# Fitting a minibinder to RraB

How does a small protein grip a surface where carboxylates sit beside greasy side chains? Acidic groups give up their water reluctantly unless a partner replaces it, while nonpolar groups need a close fit. That is the problem posed by the ribonuclease E inhibitor RraB from Agrobacterium vitis, the target of this 81-residue minibinder. All structures and binding effects here are computed, and none has been measured.

Target sequence, possibly one domain of the protein: MPSLFSAVGNKTIEERTAMAEDYHARLEENAWVLADMKANGVDLSKERIIDFAHVFNNKAAAQSFVDAVVARGLVAEFDLKDSGEYDVIVSLRLKPNLNEITVHESDLGKLARSFHGHADGWGFINDDNVGSH

Starting binder: MKIIYKRLKKVAKKNKNKKFAVLYFPKNKEAEKLIKLLKKYQKKKGFEKITYIYWKRKKNKFWVEFVIDGKDLLEILKELE

This is the structural model for those sequences.
Amino acid sequence: MPSLFSAVGNKTIEERTAMAEDYHARLEENAWVLADMKANGVDLSKERIIDFAHVFNNKAAAQSFVDAVVARGLVAEFDLKDSGEYDVIVSLRLKPNLNEITVHESDLGKLARSFHGHADGWGFINDDNVGSH
Amino acid sequence: MKIIYKRLKKVAKKNKNKKFAVLYFPKNKEAEKLIKLLKKYQKKKGFEKITYIYWKRKKNKFWVEFVIDGKDLLEILKELE
């Protein structure tokens, strides 16, 4: 078995450390958001249509990202923002679970970065009535 | 029209004659526009409670929660068009 500690590992260690720090930052942020939703009476056990947003500087990049997402069997839509950037929303039907949201946000974010875009948050619409059970 | 605003419009139509709670994760710039309009509308109506909550993080990510009549939300969304 080749050594797990080759010189290539030093280069990838820096990349792995940066990626792990980014993932943990996303996880911490999402944990705070979800805890606050729950504290405000949002039912987190219910499946929701969760939108993951991404931004691209040109239409070709946005279209390439859409094509890649659709090839994975996911639903994506894009629109031109007032800023001239392109917005791509990837929608998934999930329970808003901390680990699932963060994994999808991270994975879609990586895919967006491969087309020179970036992740721009996530959310869903809670339309439960005030005072409903 | 933005995808999220299309969904807000559909929800508003389903609740046109009653108050309902909305939780919405807009992008920073779009969230600021929506919060400004909700505050302006809240001042105008005086009797409607619009509650919103957002968190500002690195990259200015946050979310908005508000309670509003469906017909009032439709009116606000027309101003975003």
């Amino acid at each position: 078995m080749p050594s797990l500690f080759s010189a290539v590992g030093n280069k990838t260690i820096e990349e792995r450390t940066a990626m792990a720090e980014d993932y943990h930052a996303r996880l911490e942020e999402n944990a705070w958001v979800l805890a606050d939703m729950k504290a405000n009476g949002v039912d987190l056990s219910k499946e929701r249509i969760i939108d993951f947003a991404h931004v691209f500087n040109n239409k070709a990049a946005a279209q390439s990202f859409v094509d890649a997402v659709v090839a994975r069997g996911l639903v994506a839509e894009f629109d031109l923002k007032d800023s001239g950037e392109y917005d791509v929303i990837v929608s998934l039907r999930l329970k808003p679970n901390l680990n699932e949201i963060t994994v999808h946000e991270s994975d879609l974010g990586k895919l967006a970065r491969s087309f020179h875009g970036h992740a721009d948050g996530w959310g869903f619409i809670n339309d439960d009535n005030v005072g409903s059970h | 029209m933005k995808i999220i605003y299309k969904r807000l419009k559909k929800v508003a139509k389903k609740n046109k004659n009653k108050k309902f709670a909305v939780l919405y994760f807009p992008k920073n710039k779009e969230a600021e526009k929506l919060i400004k309009l909700l505050k302006k509308y809240q001042k105008k109506k005086g009797f409607e409670k619009i509650t919103y909550i957002y968190w500002k993080r690195k990259k200015n990510k946050f979310w908005v929660e508000f309670v509003i009549d469906g017909k009032d939300l439709l009116e606000i969304l027309k101003e975003l068009e």

The starting design has no reliable predicted placement on the target. Each round edits the binder and is compared with the running best, which changes only when computed binding goes up.

## The binder's strands and first helix

Round 1. What happens with p.Leu23Asn in the first strand and p.Lys58Arg in the second?

Result: Computed binding goes up sharply, and this becomes the running best. A credible pose appears, with binder Asn23 grazing target Phe124 and binder Arg58 resting against target Trp32. Arginine's flat guanidinium suits an aromatic ring, but neither edit can be credited alone.

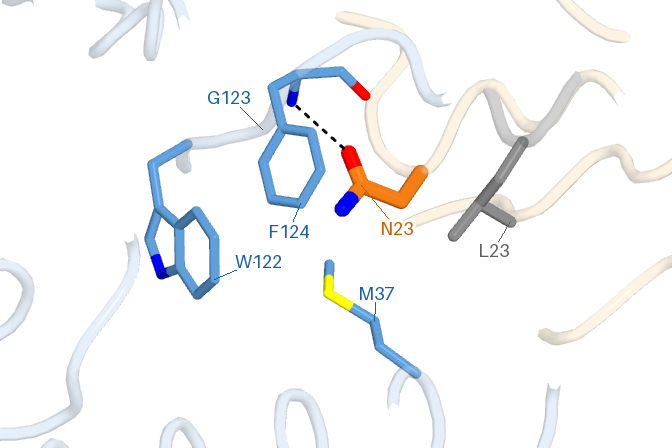
The p.Leu23Asn site near target Met37, Trp122 and Phe124, with the old binder laid onto the new pose, the old side chain gray, the new one orange and target residues blue. Dashes in these pictures mark polar contacts in a single prediction; the description keeps to bonds found in a majority of the models.

Round 2. How do p.Val11Ala in the first helix and p.Tyr54Phe in the second strand fare?

Result: Computed binding goes down steeply, and no dependable pose remains. Binder Val11 had packed against target Asp127, and alanine offers less surface for that. Binder Tyr54 had no stable target contact, so the cost of removing its hydroxyl is unclear.

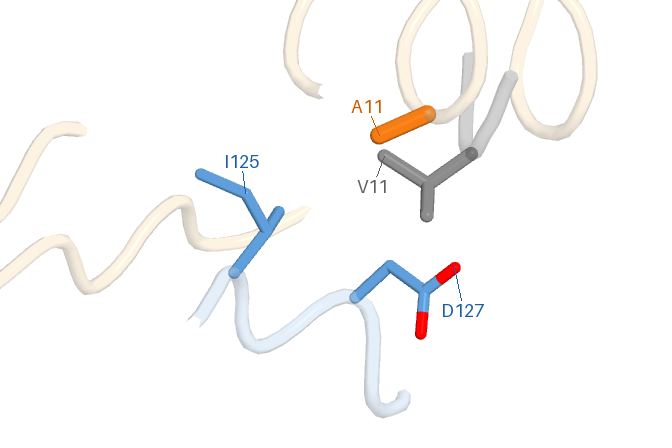
The p.Val11Ala site with target Ile125 and Asp127.

Round 3. What follows from p.Lys2Met and p.Lys29Met, in the opening loop and second helix?

Result: Computed binding goes down. Binder Lys2 had formed a salt bridge with target Asp87 and touched target Asp79 and Leu80, while binder Lys29 had paired with target Asp82. Neither methionine keeps a lasting contact, probably because these acidic partners favor a positive charge.

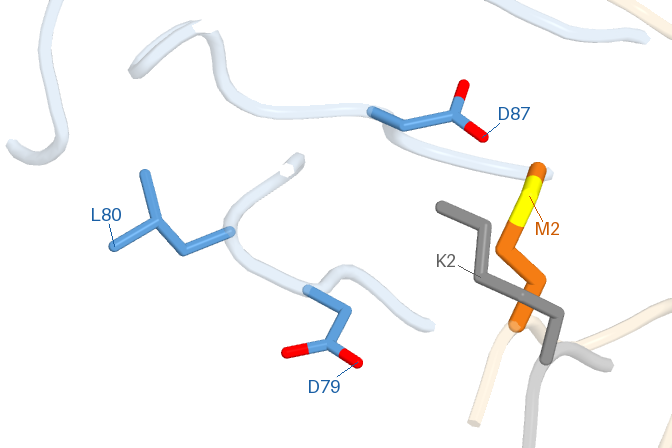
The p.Lys2Met site with target Asp79, Leu80 and Asp87.

Round 4. What if p.Ile3Leu, in the first helix, accompanies p.Tyr54Phe?

Result: Computed binding goes down by a wide margin, and the placement becomes uncertain. Binder Ile3 had nestled against target Glu77, Asp79 and Ile89. Leucine is the same size but branches differently, and its effect cannot be separated from that of binder Phe54.

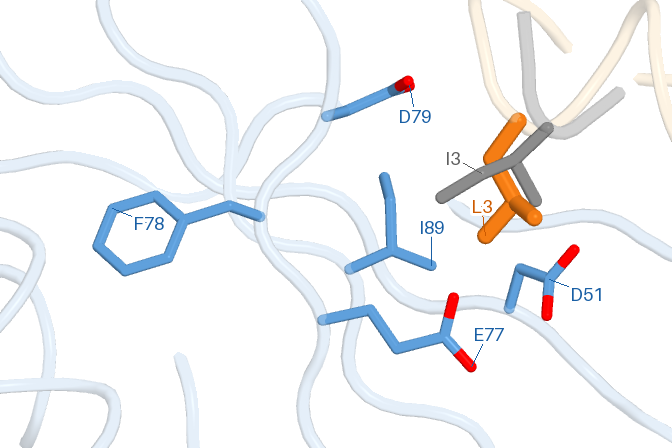
The p.Ile3Leu site with target Glu77, Asp79 and Ile89.

Round 5. And if p.Phe20Ile, in the first strand, accompanies p.Tyr54Phe?

Result: Computed binding goes far down, again without a trustworthy pose. Neither original binder residue held a persistent target contact, so the contacts do not explain the loss.

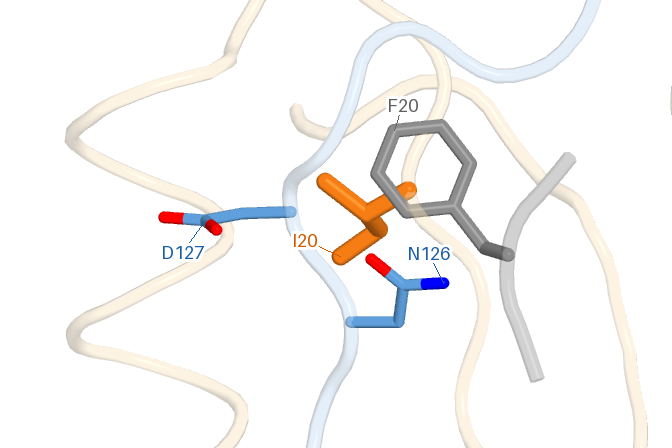
The p.Phe20Ile site with target Asn126 and Asp127.

Round 6. Where does p.Lys2Asp with p.Tyr54Phe lead?

Result: A large drop in computed binding follows, and the pose is lost. Aspartate puts a negative charge where binder Lys2 had paired with target Asp87. Repulsion is plausible, although binder Phe54 is common to every round that has lost the pose so far.

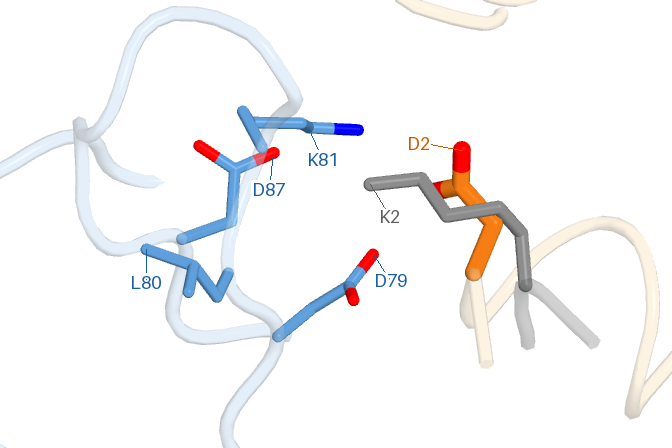
The p.Lys2Asp site with target Asp79, Leu80 and Asp87.

Round 7. What does p.Pro26Val, at the end of the first strand, do alongside p.Tyr54Phe?

Result: Computed binding goes up, and both edits join the running best. The pose shifts. Binder Pro26 had only skimmed target Asp120, whereas Val26 packs against target Gly121, and binder Phe54 now brushes target Asn40. Valine favors strands and restores the backbone NH that proline lacks, which may help it lie along the target's strand. Phe54 is evidently acceptable in this setting.

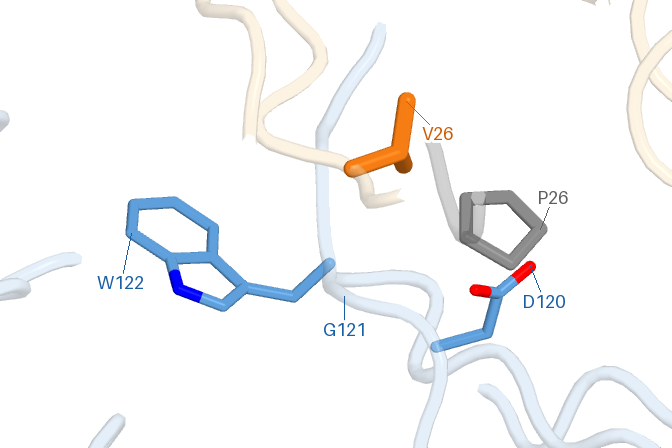
The p.Pro26Val site with target Asp120, Gly121 and Trp122, the old binder laid onto the new pose.

## The target's acidic sheet and helical flank

Round 8. How does the design respond to p.Arg7Lys in the first helix and p.Trp63Phe in the third strand?

Result: Computed binding goes up, so the running best takes both edits. Binder Arg7 had a salt bridge to target Asp51, while Lys7 bridges both Asp51 and Glu77 and lies against target Ile125. Binder Phe63 keeps the tryptophan's contacts with target Val33, Asp36 and Met37, giving up Asn40. The added charge pairing may help, though the smaller ring could matter too.

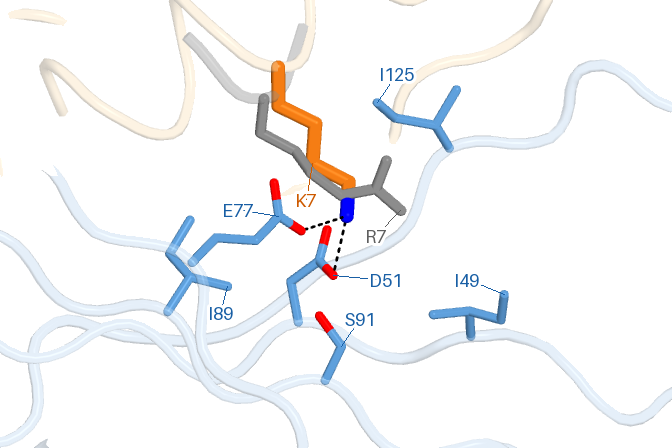
The p.Arg7Lys site with target Asp51, Glu77 and Ile125.

Round 9. What comes of p.Lys18Gln in a loop and p.Tyr52Ile in the second strand?

Result: Computed binding goes down heavily. Binder Tyr52 had hydrogen-bonded to target Asn40 and leaned on target His133. Isoleucine, with neither hydroxyl nor ring, keeps neither contact, which is the likelier cause. Binder Lys18 had no regular partner, and Gln18 merely grazes target Val130.

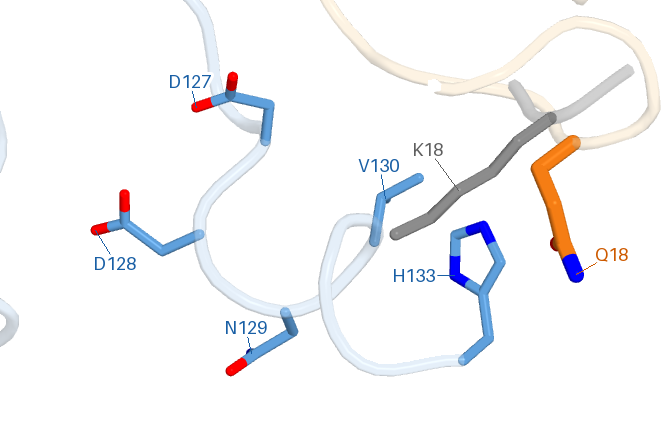
The p.Lys18Gln site with target Asp127, Val130 and His133.

Round 10. What about p.Lys7Gln with p.Lys18Ile?

Result: Down goes computed binding, by a large amount. Binder Gln7 hydrogen-bonds to target Glu77 but loses the lysine's salt bridges to Asp51 and Glu77, suggesting that a neutral donor is a poor substitute for charge here. Binder position 18 has no stable contact before or after.

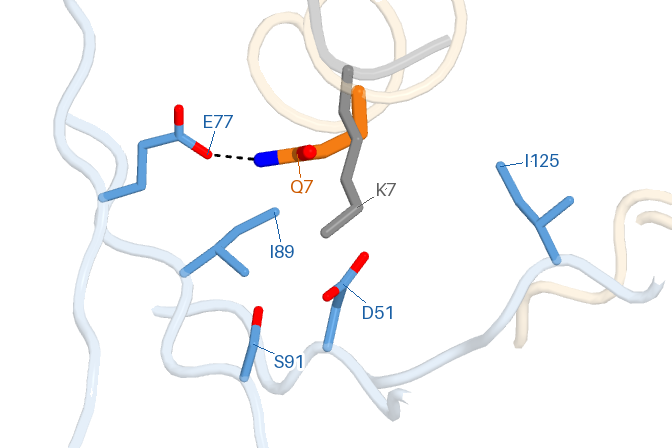
The p.Lys7Gln site with target Asp51, Glu77 and Ile125.

Round 11. How do p.Lys27Gln, in the loop after the first strand, and p.Phe63Leu perform?

Result: Computed binding goes down. Binder Gln27 still touches and hydrogen-bonds to target Asp120, but the backbone-to-backbone bond made by Lys27 is gone. Binder Leu63 keeps target Val33 and Asp36 while trading Met37 for Trp32. Either change could loosen the fit.

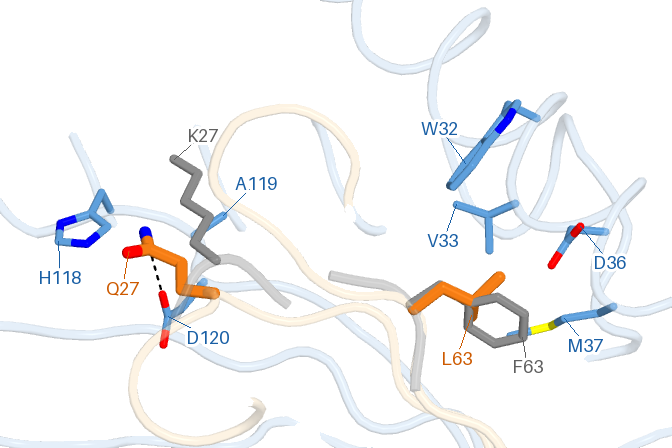
The p.Phe63Leu and p.Lys27Gln sites with target Trp32, Val33, Asp36, Met37 and Asp120.

## The paired strands and nearby loops

Round 12. What is the effect of p.Phe20Met and p.Phe25Gln, both in the first strand?

Result: Computed binding goes down sharply. Binder Phe20 had packed on target Ile125 and Asp127, which methionine only skims. Binder Gln25 preserves the backbone bond to target Trp122 but loses the ring's packing against target Glu29 and Val33. Strand pairing alone appears insufficient without side chains that fill the space around it.

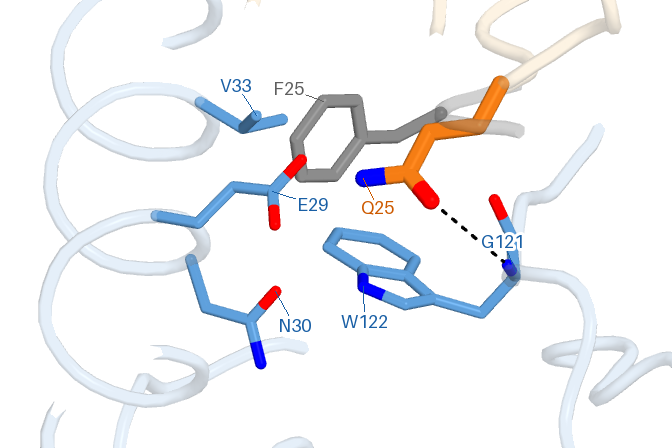
The p.Phe25Gln site with target Glu29, Val33 and Trp122.

Round 13. What do p.Asn23Gly and p.Arg58Tyr bring?

Result: They bring a large fall in computed binding. Binder Gly23 retains the backbone bond to target Phe124 but has no side chain to pack there, and its flexibility may weaken the strand. Binder Tyr58 touches target Glu29, Trp32 and Val33, yet cannot replace the salt bridge that Arg58 had by now formed with target Asp36.

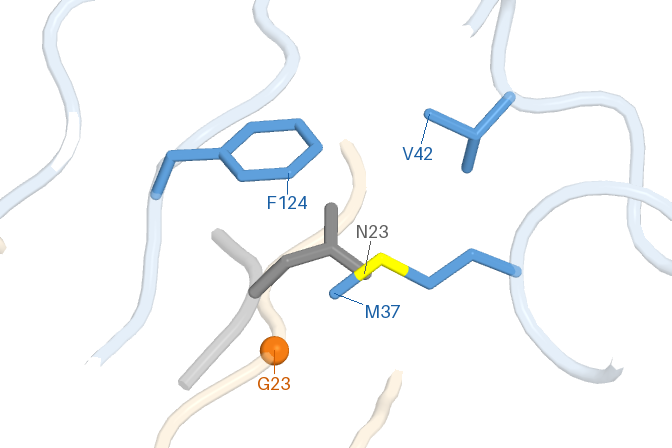
The p.Asn23Gly site with target Met37, Val42 and Phe124.

Round 14. How does p.Asn15Met, in the loop after the first helix, fare with p.Tyr52Glu?

Result: Computed binding goes down. Binder Met15 offers only packing against target Asp127, where asparagine had supplied a hydrogen bond. Binder Glu52, like isoleucine earlier, loses the tyrosine's contacts with target Asn40 and His133, consistent with a preference for a ring bearing a hydroxyl.

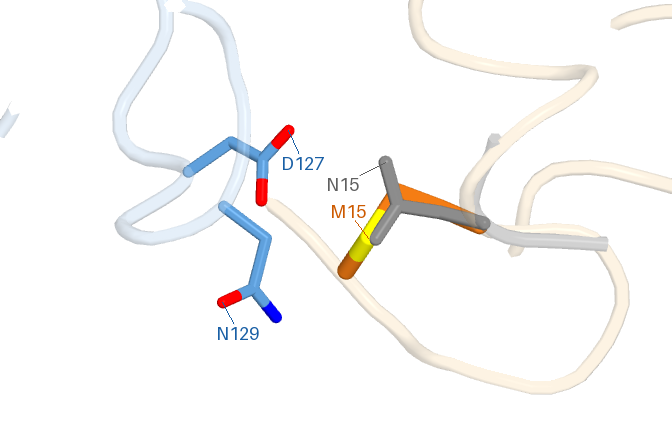
The p.Asn15Met site with target Asp127 and Asn129.

Round 15. What happens when p.Ile3Leu and p.Phe20Ile are combined?

Result: Computed binding goes up, and the pair enters the running best. Binder Leu3 keeps isoleucine's contacts with target Glu77, Phe78, Asp87 and Ile89, dropping Asp79. Binder Ile20 keeps target Asp127 but releases Ile125. The gain may be indirect, since binder Lys2 acquires salt bridges to target Glu85 and Asp87. Each edit appeared in a losing pair on an earlier design, so context seems to matter.

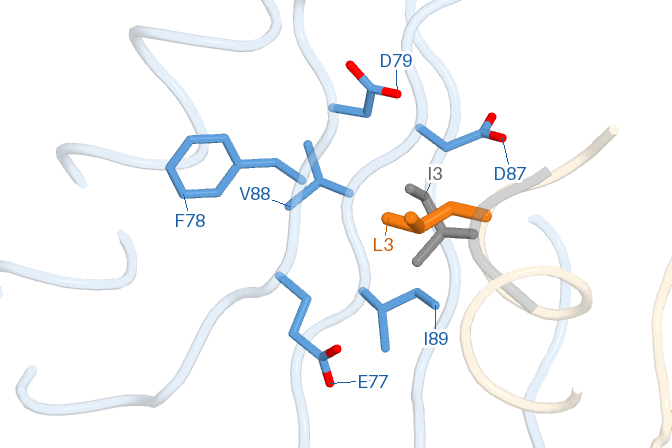
The p.Ile3Leu site with target Glu77, Phe78, Asp87 and Ile89.

Round 16. What follows from p.Lys27Gln with p.Arg57Tyr in the second strand?

Result: Computed binding goes down steeply. Binder Tyr57 packs on target Trp32, which arginine had only brushed. Binder Gln27 stays against target Asp120 but loses the hydrogen bonds Lys27 made to the backbones of target Ala119 and Asp120. Those bonds may matter, as may the two positive charges removed near an acidic target.

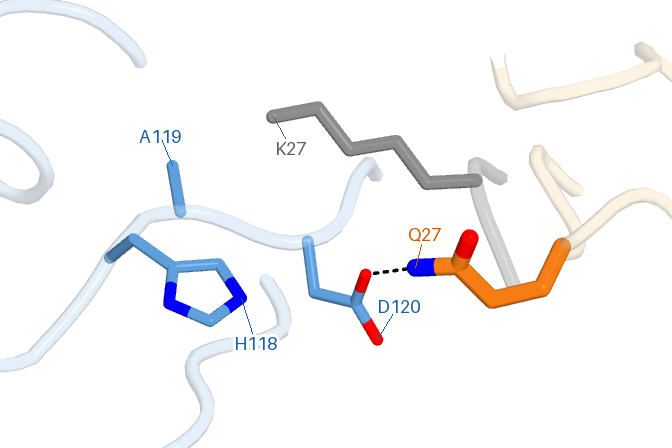
The p.Lys27Gln site with target His118, Ala119 and Asp120.

Round 17. How do the loop edit p.Asn28Lys and the strand edit p.Phe63Ile turn out?

Result: Computed binding goes down a long way. Binder Lys28 loses the asparagine's faint contact with target Asp120. Binder Ile63, like leucine before it, exchanges target Met37 for Trp32. Both phenylalanine and tryptophan reach Met37, so an aromatic ring may fit better, though no round isolates this.

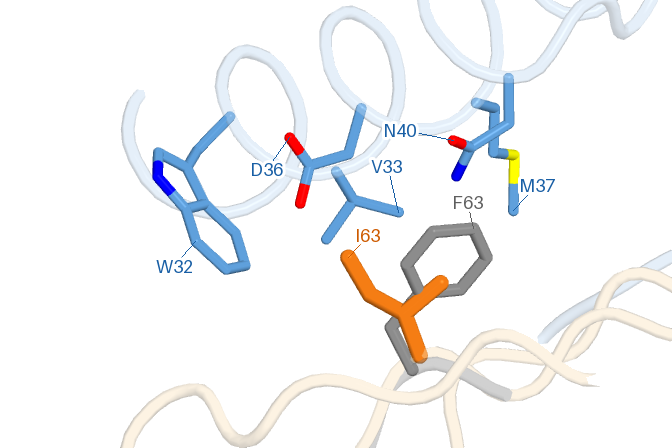
The p.Phe63Ile site with target Trp32, Val33, Asp36 and Met37.

## What the target asks of a binder

The best design overall comes from round 15, with a confidently modelled interface and computed binding far above the start. It carries p.Ile3Leu, p.Arg7Lys, p.Phe20Ile, p.Leu23Asn, p.Pro26Val, p.Tyr54Phe, p.Lys58Arg and p.Trp63Phe.

Final binder: MKLIYKKLKKVAKKNKNKKIAVNYFVKNKEAEKLIKLLKKYQKKKGFEKITYIFWKRRKNKFFVEFVIDGKDLLEILKELE

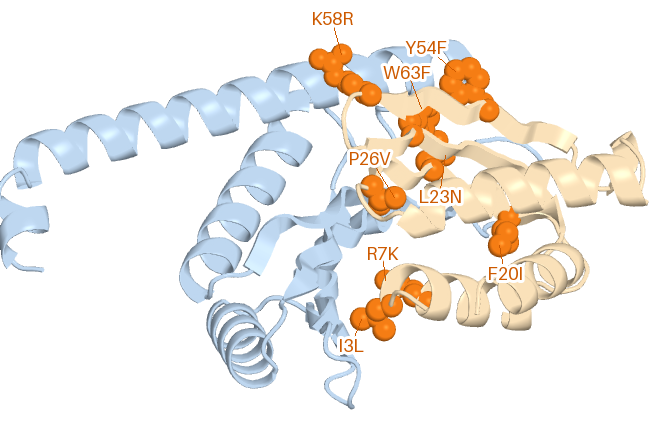
The final complex, with the target pale blue, the binder pale orange and side chains that differ from the start as orange spheres.

The predictions favor a binder strand whose positions 21, 23, 25 and 27 pair through the backbone with target Asn126, Phe124, Trp122 and Asp120. Its side chains should pack too, with Asn23 against target Met37 and Phe124, and a strand-forming Val26 against target Gly121.

Around that strand, they favor positive charge facing acids: binder Lys2 by target Glu85 and Asp87, Lys7 between target Asp51 and Glu77, and Arg58 by target Glu28 and Trp32. Branched nonpolar residues at binder positions 3 and 11 cover target Ile89 and Ile125. Binder Phe25 and Phe63 supply rings to the helix bearing target Val33 and Met37, and binder Tyr52 links target Asn40 and His133.

The predictions argue against removing the charge at binder positions 2, 7, 27 or 58, shrinking positions 11 or 23, or giving up the rings at 25, 52 or 63. Because every round changes two residues, each of these preferences remains an inference.